The starting design is a nanobody modelled against a bacterial GIY-YIG catalytic domain protein. All structures and outcomes here are computed predictions, not measurements.

Target: MKYVYLLQRIRFTRQHYIGITRNLRDRLKQHNAGKSPHTAKYRPWKLIVALYFDDDEQAMTFKRYLQNRLWFRVSQTSLLVRA

Starting design: QVQLVESGGGLVQAGGSLRLSCAASRSDARILAAGWYRQAPGKQRELVADIIGETYIYYADSVKGRFTIARDNAKNTAYLQMNSLKPEDTAVYYCNAVVLGRRLSELWGQGTQVTVSS

Backbone model:
């Protein structure tokens, strides 16, 4: 697991999805082709951030940080949408 | 051991400007994401602005158009430019950042007082 990536829903910019993958381009295509059940209903998606990590623990820690930060942004606006 | 070093606060008249800085204490520890929270007396802590990676930026509605967050990777520093300051912006501002050194760590600065007089 090498990339931590953040997708933003094009039609509702406060909705995000966070994932980890070894192959970012293939995974992004799968999301927008409807081949991932958590994101298929909310297509299309835009890639906003991707960071590469050599260490899986670092990747998981960064994913956890993103989840907490994005939750805080949404809770301040009274809208909560999860992938 | 990495710390966040905050600077740039102080007292300013309404309509004025301040620039907050948040720097990692070691040059081999890179900031990957940063943001500012603020807390006024008797109020809950509020996320003011953040930047994730290089380009994904958020501003609270109360500061949009007045505050700008940016990173300077060469100086391993995040900045919050605060323009058109209002008495309502008076608070302690806390930098929060994710820093990649030997380990990945989420760190908090010590807090910087910003006081805006009318």
């Amino acid at each position: 697991m090498k990339y931590v990536y953040l997708l933003q829903r094009i039609r509702f910019t406060r909705q995000h999805y966070i994932g980890i993958t070894r192959n970012l381009r293939d995974r992004l295509k799968q999301h927008n082709a409807g081949k991932s059940p958590h994101t298929a209903k909310y297509r299309p998606w835009k890639l906003i951030v991707a960071l590469y990590f050599d260490d899986d623990e670092q990747a998981m820690t960064f994913k956890r940080y993103l989840q907490n930060r994005l939750w805080f942004r949404v809770s301040q606006t009274s809208l909560l949408v999860r992938a | 051991q990495v710390q966040l070093v905050e600077s740039g606060g102080g007292l300013v008249q309404a309509g004025g400007s301040l620039r907050l800085s948040c720097a990692a204490s070691r040059s081999d520890a890179r900031i990957l994401a940063a943001g500012w929270y603020r807390q006024a007396p008797g109020k809950q802590r509020e996320l003011v602005a953040d930047i994730i990676g290089e380009t994904y930026i958020y501003y609270a509605d109360s500061v949009k158009g007045r505050f700008t967050i940016a990173r300077d990777n060469a100086k391993n520093t995040a900045y919050l430019q605060m323009n058109s300051l209002k008495p309502e912006d008076t608070a302690v501002y806390y930098c929060n950042a994710v820093v990649l050194g030997r380990r990945l760590s989420e760190l908090w600065g010590q807090g910087t007082q910003v006081t805006v007089s009318s």

Numbering is sequential along each chain, not by an antibody scheme. The binder's CDR1 and CDR3 loops lie against target Phe53, Phe62 and Tyr65. In CDR2, Asp50 forms salt bridges with target Arg69 and Arg73, while Tyr56 reaches target Gln8 and His16. Framework residues Tyr37 and Leu47 cover target Phe72.

Every swap is in the binder, and each mutant is built on and compared with the baseline, the best design so far.

## Mutant 1

Q: Is predicted binding enhanced by Ile52→Phe?

A: No, it is greatly diminished. The ring touches target Val49 and Leu66, as isoleucine does, but binder Tyr56 loses its hydrogen bond to target Gln8, and binder Leu32 leaves target Phe53. The extra bulk may disturb the surrounding fit.

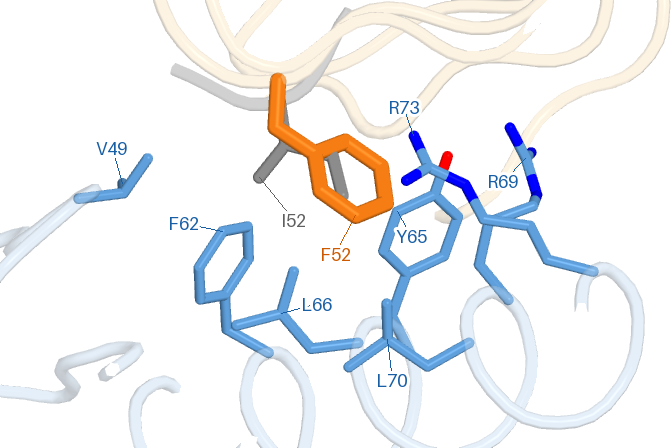
Ile52→Phe near target Val49 and Leu66, with the old side chain gray, the new one orange and target residues blue. These views use one predicted model apiece and draw its polar contacts as dashes; the text goes by what most predictions agree on, which may be fewer bonds.

## Mutant 2

Q: Any binding benefit from Ile52→Thr?

A: None. It's a predicted liability. Threonine still reaches target Val49 and Leu66, yet binder Tyr56 again loses target Gln8. With both a larger and a smaller, more polar residue faring worse, this nonpolar spot seems suited to isoleucine's shape.

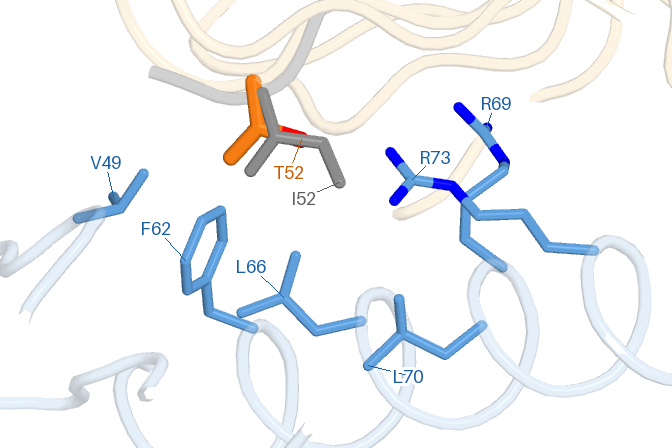
Ile52→Thr near target Val49 and Leu66.

## Mutant 3

Q: What is the predicted binding consequence of Leu104→Phe/Glu106→Arg?

A: Decline. Phe104 keeps target Thr61 and Phe62 but gives up leucine's contacts with Phe53 and Gln58. Arg106 rests on target Tyr65, as glutamate does. Binder hydrogen bonds to target Gln8 and Gln76 go, though others appear. Either swap could be responsible.

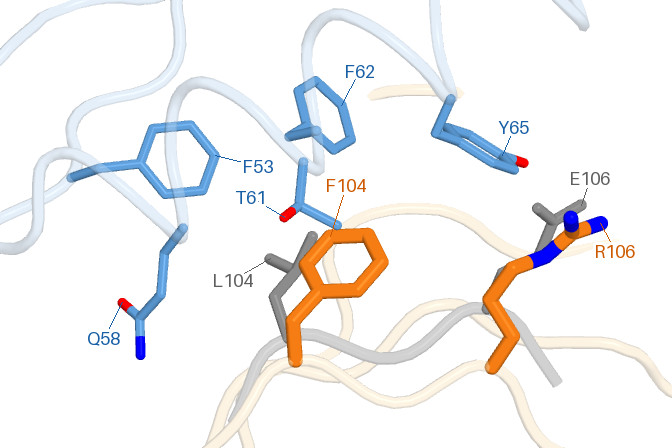
Leu104→Phe/Glu106→Arg near target Phe53, Thr61, Phe62 and Tyr65.

## Mutant 4

Q: What's the call on Tyr56→Phe: keep, cut or indifferent?

A: Indifferent; predicted binding is flat. Removing the hydroxyl costs the hydrogen bonds to target Gln8 and His16. The ring keeps its packing and adds target Leu70 and Arg73, while the backbone bonds to Arg73, which plausibly offsets the loss.

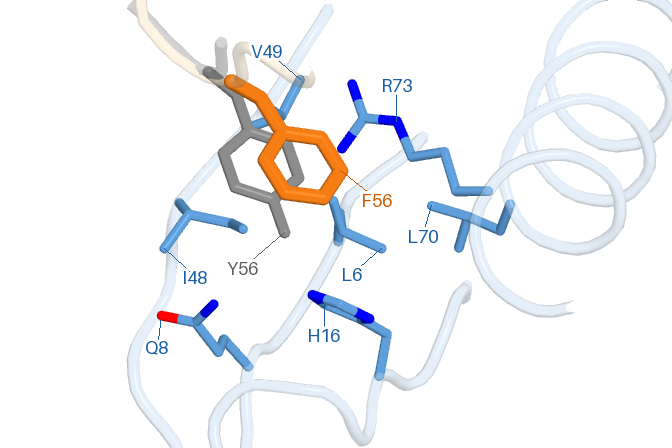
Tyr56→Phe among target Gln8, His16, Leu70 and Arg73.

## Mutant 5

Q: Would you expect Ile57→Ala/Arg102→Gly to loosen the binder's hold?

A: No, the modelled hold tightens, and this becomes the baseline. Ile57 only grazes target Arg73, and alanine makes no lasting contact. Arg102 brushes target Gln58, whereas glycine hydrogen-bonds to it through the backbone. Binder Asn96 also gains a bond to target Tyr65. Trimming marginal side chains may let the loops settle, but neither swap can be credited alone.

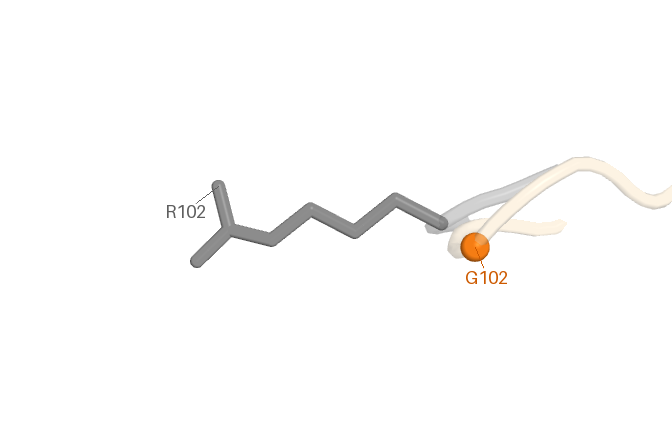
Arg102→Gly, with no target residue near enough to be drawn.

## Mutant 6

Q: Does Tyr56→Lys/Gly102→Glu enhance predicted binding?

A: No, it falls sharply. Neither new residue stays in contact with the target. Position 56 loses its packing and its bonds to target Gln8, His16 and Arg73, and position 102 loses target Gln58. Lysine's positive charge may be unwelcome beside Arg73, though the glutamate could share the blame.

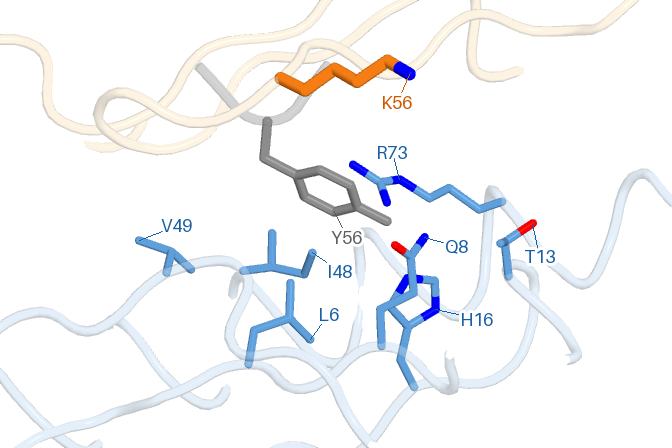
Tyr56→Lys near target Gln8, His16 and Arg73.

## Mutant 7

Q: Does Gly35→Leu/Tyr58→Leu bring any binding benefit?

A: No, the pair is a predicted liability. Leu35 presses on target Arg69, which glycine hardly reaches. Leu58 stays against target Arg73 but cannot make tyrosine's hydrogen bond to Gln76. The binder shifts position and loses framework contacts, perhaps because of the added bulk at 35.

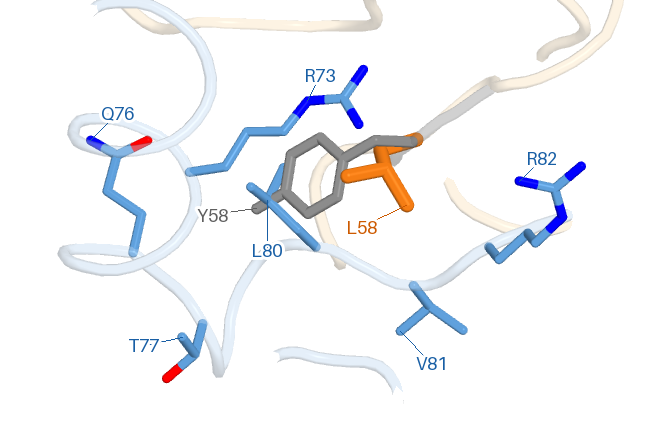
Tyr58→Leu near target Arg73 and Gln76.

## Mutant 8

Q: What verdict describes the predicted effect of Ala33→Ile on binding?

A: Improvement. Alanine touches target Tyr65, whereas isoleucine reaches Phe62, Leu66 and Arg69, probably filling spare room along that helix. Binder Glu106 gains a salt bridge to target Arg69 as Tyr37 and Leu47 let go of it. The swap joins the baseline.

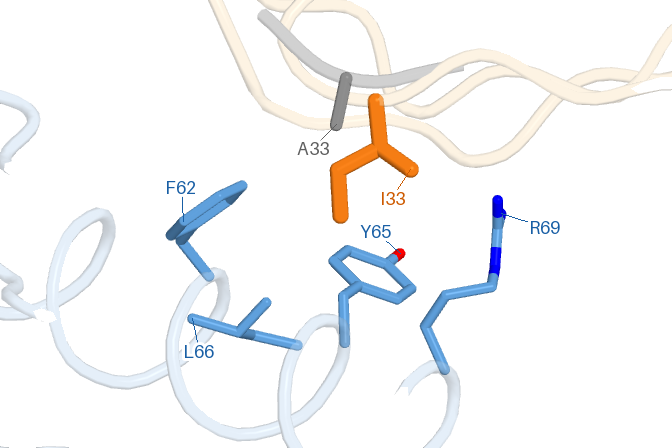
Ala33→Ile beside target Phe62, Tyr65, Leu66 and Arg69.

## Mutant 9

Q: Keep, cut or indifferent on Tyr56→Met/Tyr58→Asp?

A: Cut; predicted binding worsens. Methionine retains much of tyrosine's packing but not its hydrogen bonds to target Gln8 and His16. Asp58 lies against target Arg73, like the tyrosine it replaces, without forming a salt bridge. Binder Ile33 also slips off target Phe62 and Leu66. The swaps' effects can't be separated.

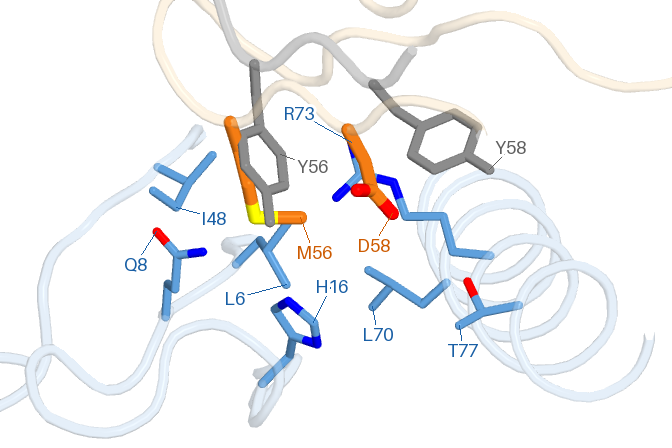
Tyr56→Met/Tyr58→Asp near target Gln8, His16 and Arg73.

## Mutant 10

Q: Is Tyr56→Thr/Leu100→Tyr expected to loosen the hold?

A: Yes, it loosens in the model. Threonine keeps target Ile48 and bonds to Arg73, but loses Leu6, Gln8, His16 and Val49. Tyr100 settles on target Phe53, which leucine only skims, while binder Leu32 leaves it. The losses at 56 may outweigh the gains, though neither swap is tried alone.

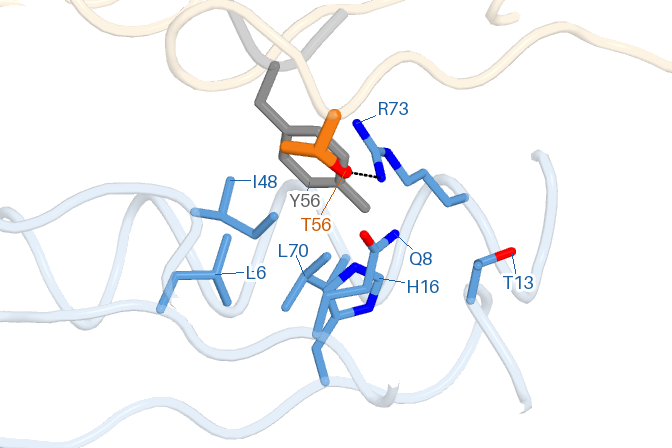
Tyr56→Thr near target His16, Ile48 and Arg73.

## Mutant 11

Q: Is binding predicted to be enhanced by Ile33→Trp/Gly35→Leu?

A: No, it is much diminished. Tryptophan keeps target Leu66 and Arg69 but trades Phe62 for Tyr65. Leu35 just brushes Arg69, where glycine has no lasting contact. Binder Tyr37 and Leu47 both lose target Phe72, suggesting that the combined bulk props the framework away.

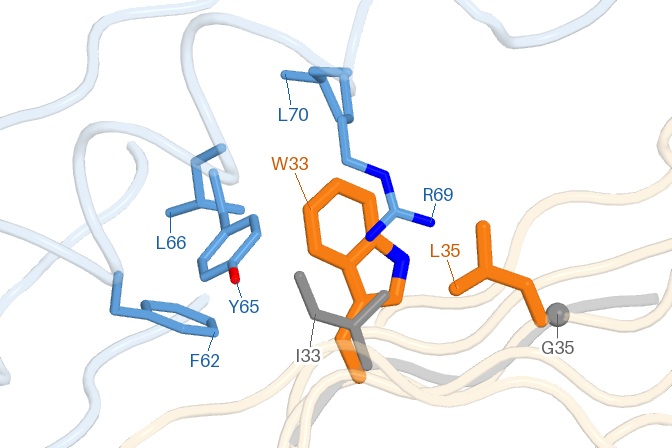
Ile33→Trp/Gly35→Leu beside target Phe62, Tyr65, Leu66 and Arg69.

## Mutant 12

Q: Is there a binding benefit from Tyr56→Asp?

A: Yes, a predicted benefit, and the swap enters the baseline. Aspartate preserves the hydrogen bonds to target Gln8, His16 and Arg73 and adds a salt bridge to Arg73. It gives up target Leu6 and Val49, but binder Ile52 picks up Leu6 and Ile48. The charge pairing probably helps outweigh lost packing, including binder Ile33's on target Phe62 and Leu66.

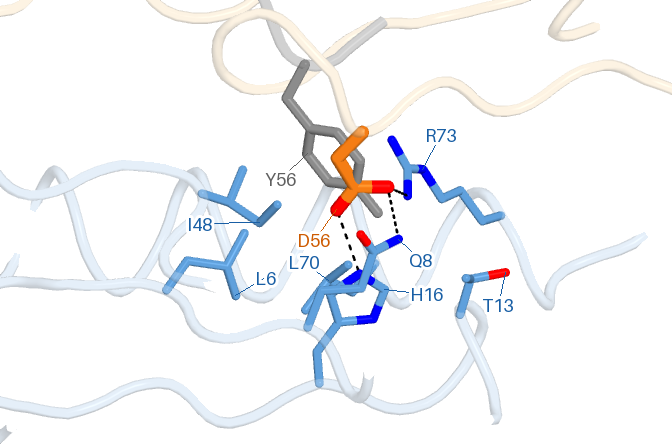
Tyr56→Asp among target Gln8, His16 and Arg73.

## Mutant 13

Q: What does Gly53→Lys/Thr55→Lys do to predicted binding?

A: Decline, and a steep one. Lys53 lies on target Val49, where glycine only grazes Ile48. Lys55 loses threonine's hydrogen bond to target Lys46, and binder Ile52 leaves target Arg73. Adding long, positive side chains near Lys46 may cause both repulsion and crowding.

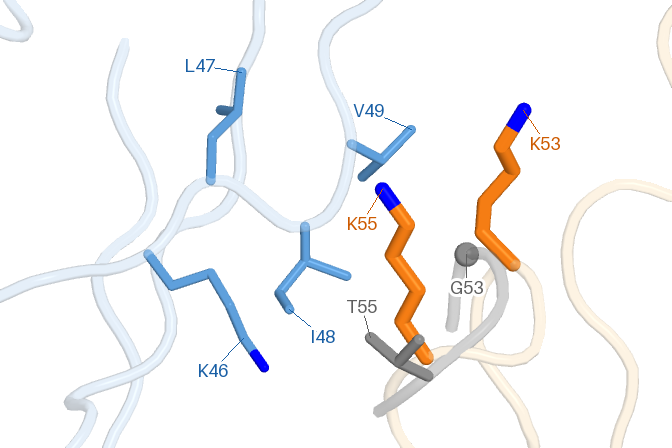
Gly53→Lys/Thr55→Lys near target Lys46, Ile48 and Val49.

## Mutant 14

Q: What's your call on Tyr58→Asn: keep, cut or indifferent?

A: Indifferent; computed binding holds level. Asparagine stays against target Arg73 but lacks tyrosine's hydrogen bond to its backbone, while binder Tyr37 regains target Phe72. The ring appears dispensable, though the baseline retains it.

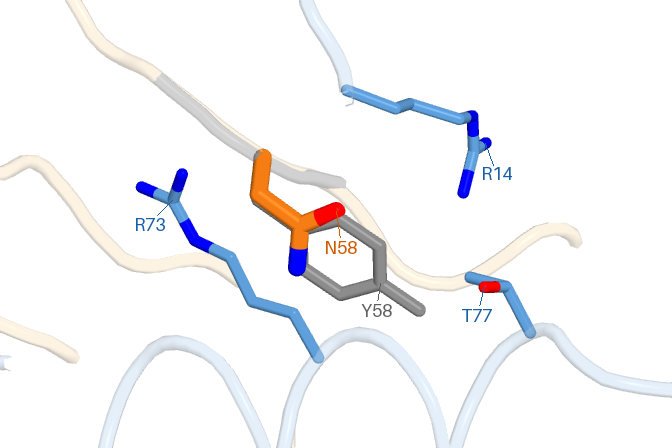
Tyr58→Asn near target Arg14, Arg73 and Thr77.

## Mutant 15

Q: Would you expect Thr55→Ser to weaken the hold?

A: No, the predicted hold is about the same. Both residues hydrogen-bond to target Lys46, so threonine's extra methyl group seems to add little.

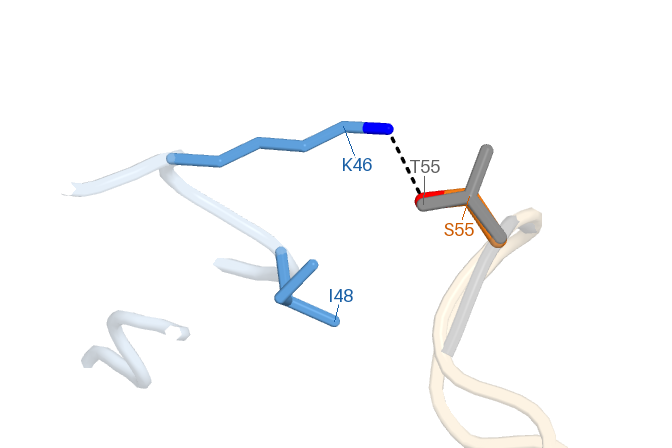
Thr55→Ser beside target Lys46 and Ile48.

## Mutant 16

Q: Is predicted binding enhanced by Asp28→Thr/Tyr58→Asn?

A: No, it is essentially unaltered. Neither residue at 28 engages the target, and Asn58 repeats its solo behavior against target Arg73. The swap at 28 therefore looks neutral.

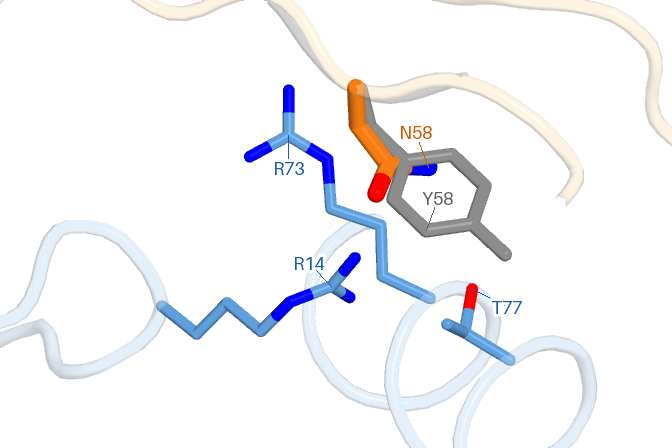
Tyr58→Asn near target Arg14, Arg73 and Thr77.

## Mutant 17

Q: Any binding benefit from Leu104→Phe alone?

A: None. It's a modelled liability. The ring meets target Phe53, Gln58, Thr61 and Phe62, as leucine does, but the backbone hydrogen bond to Gln58 disappears. Despite new contacts elsewhere, the larger side chain may seat the loop less well, consistent with mutant 3.

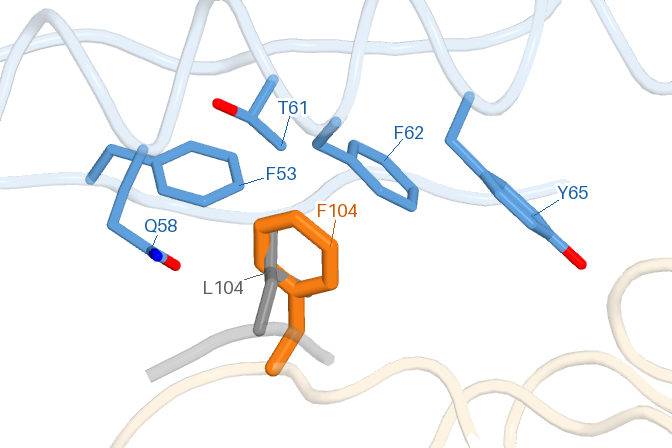
Leu104→Phe among target Phe53, Gln58, Thr61 and Phe62.

## The overall best design

Mutant 12 is the best, carrying Ala33→Ile/Tyr56→Asp/Ile57→Ala/Arg102→Gly. It is predicted to bind far better than the starting design, with a confidently modelled interface.

Final design: QVQLVESGGGLVQAGGSLRLSCAASRSDARILIAGWYRQAPGKQRELVADIIGETDAYYADSVKGRFTIARDNAKNTAYLQMNSLKPEDTAVYYCNAVVLGGRLSELWGQGTQVTVSS

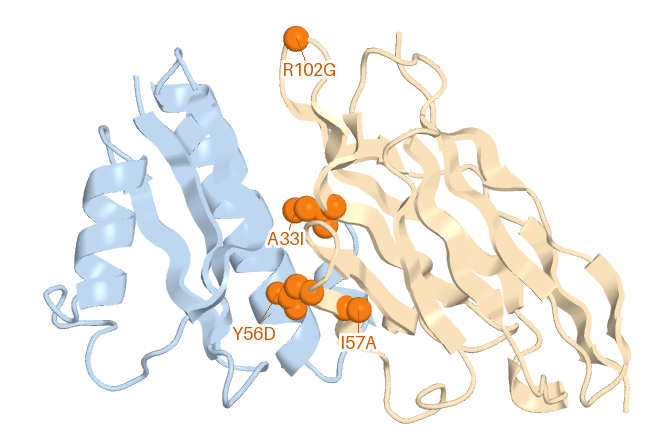
The final complex, with the target pale blue, the binder pale orange and side chains that differ from the start as orange spheres.

## What this target wants

The predictions favor acidic binder residues facing the target's arginines: Asp50 and Asp56 for Arg73, and Glu106 for Arg69. Aspartate does best of the residues tried at 56, where it also bonds to target Gln8 and His16. At 55, either threonine or serine supplies a hydroxyl for target Lys46.

For packing, they favor medium-sized aliphatic side chains: Ile33 against the target helix bearing Arg69, Ile52 by target Leu6 and Ile48, and Leu104 on target Phe53 and Phe62. Small residues at binder 57 and 102 help as a pair, while 28 and 58 tolerate the polar swaps to threonine and asparagine respectively.

The models argue against phenylalanine at binder 52 or 104 and threonine at 52. On the weaker evidence of paired swaps, they also disfavor added bulk at 35, tryptophan at 33, and lysine at 53, 55 or 56.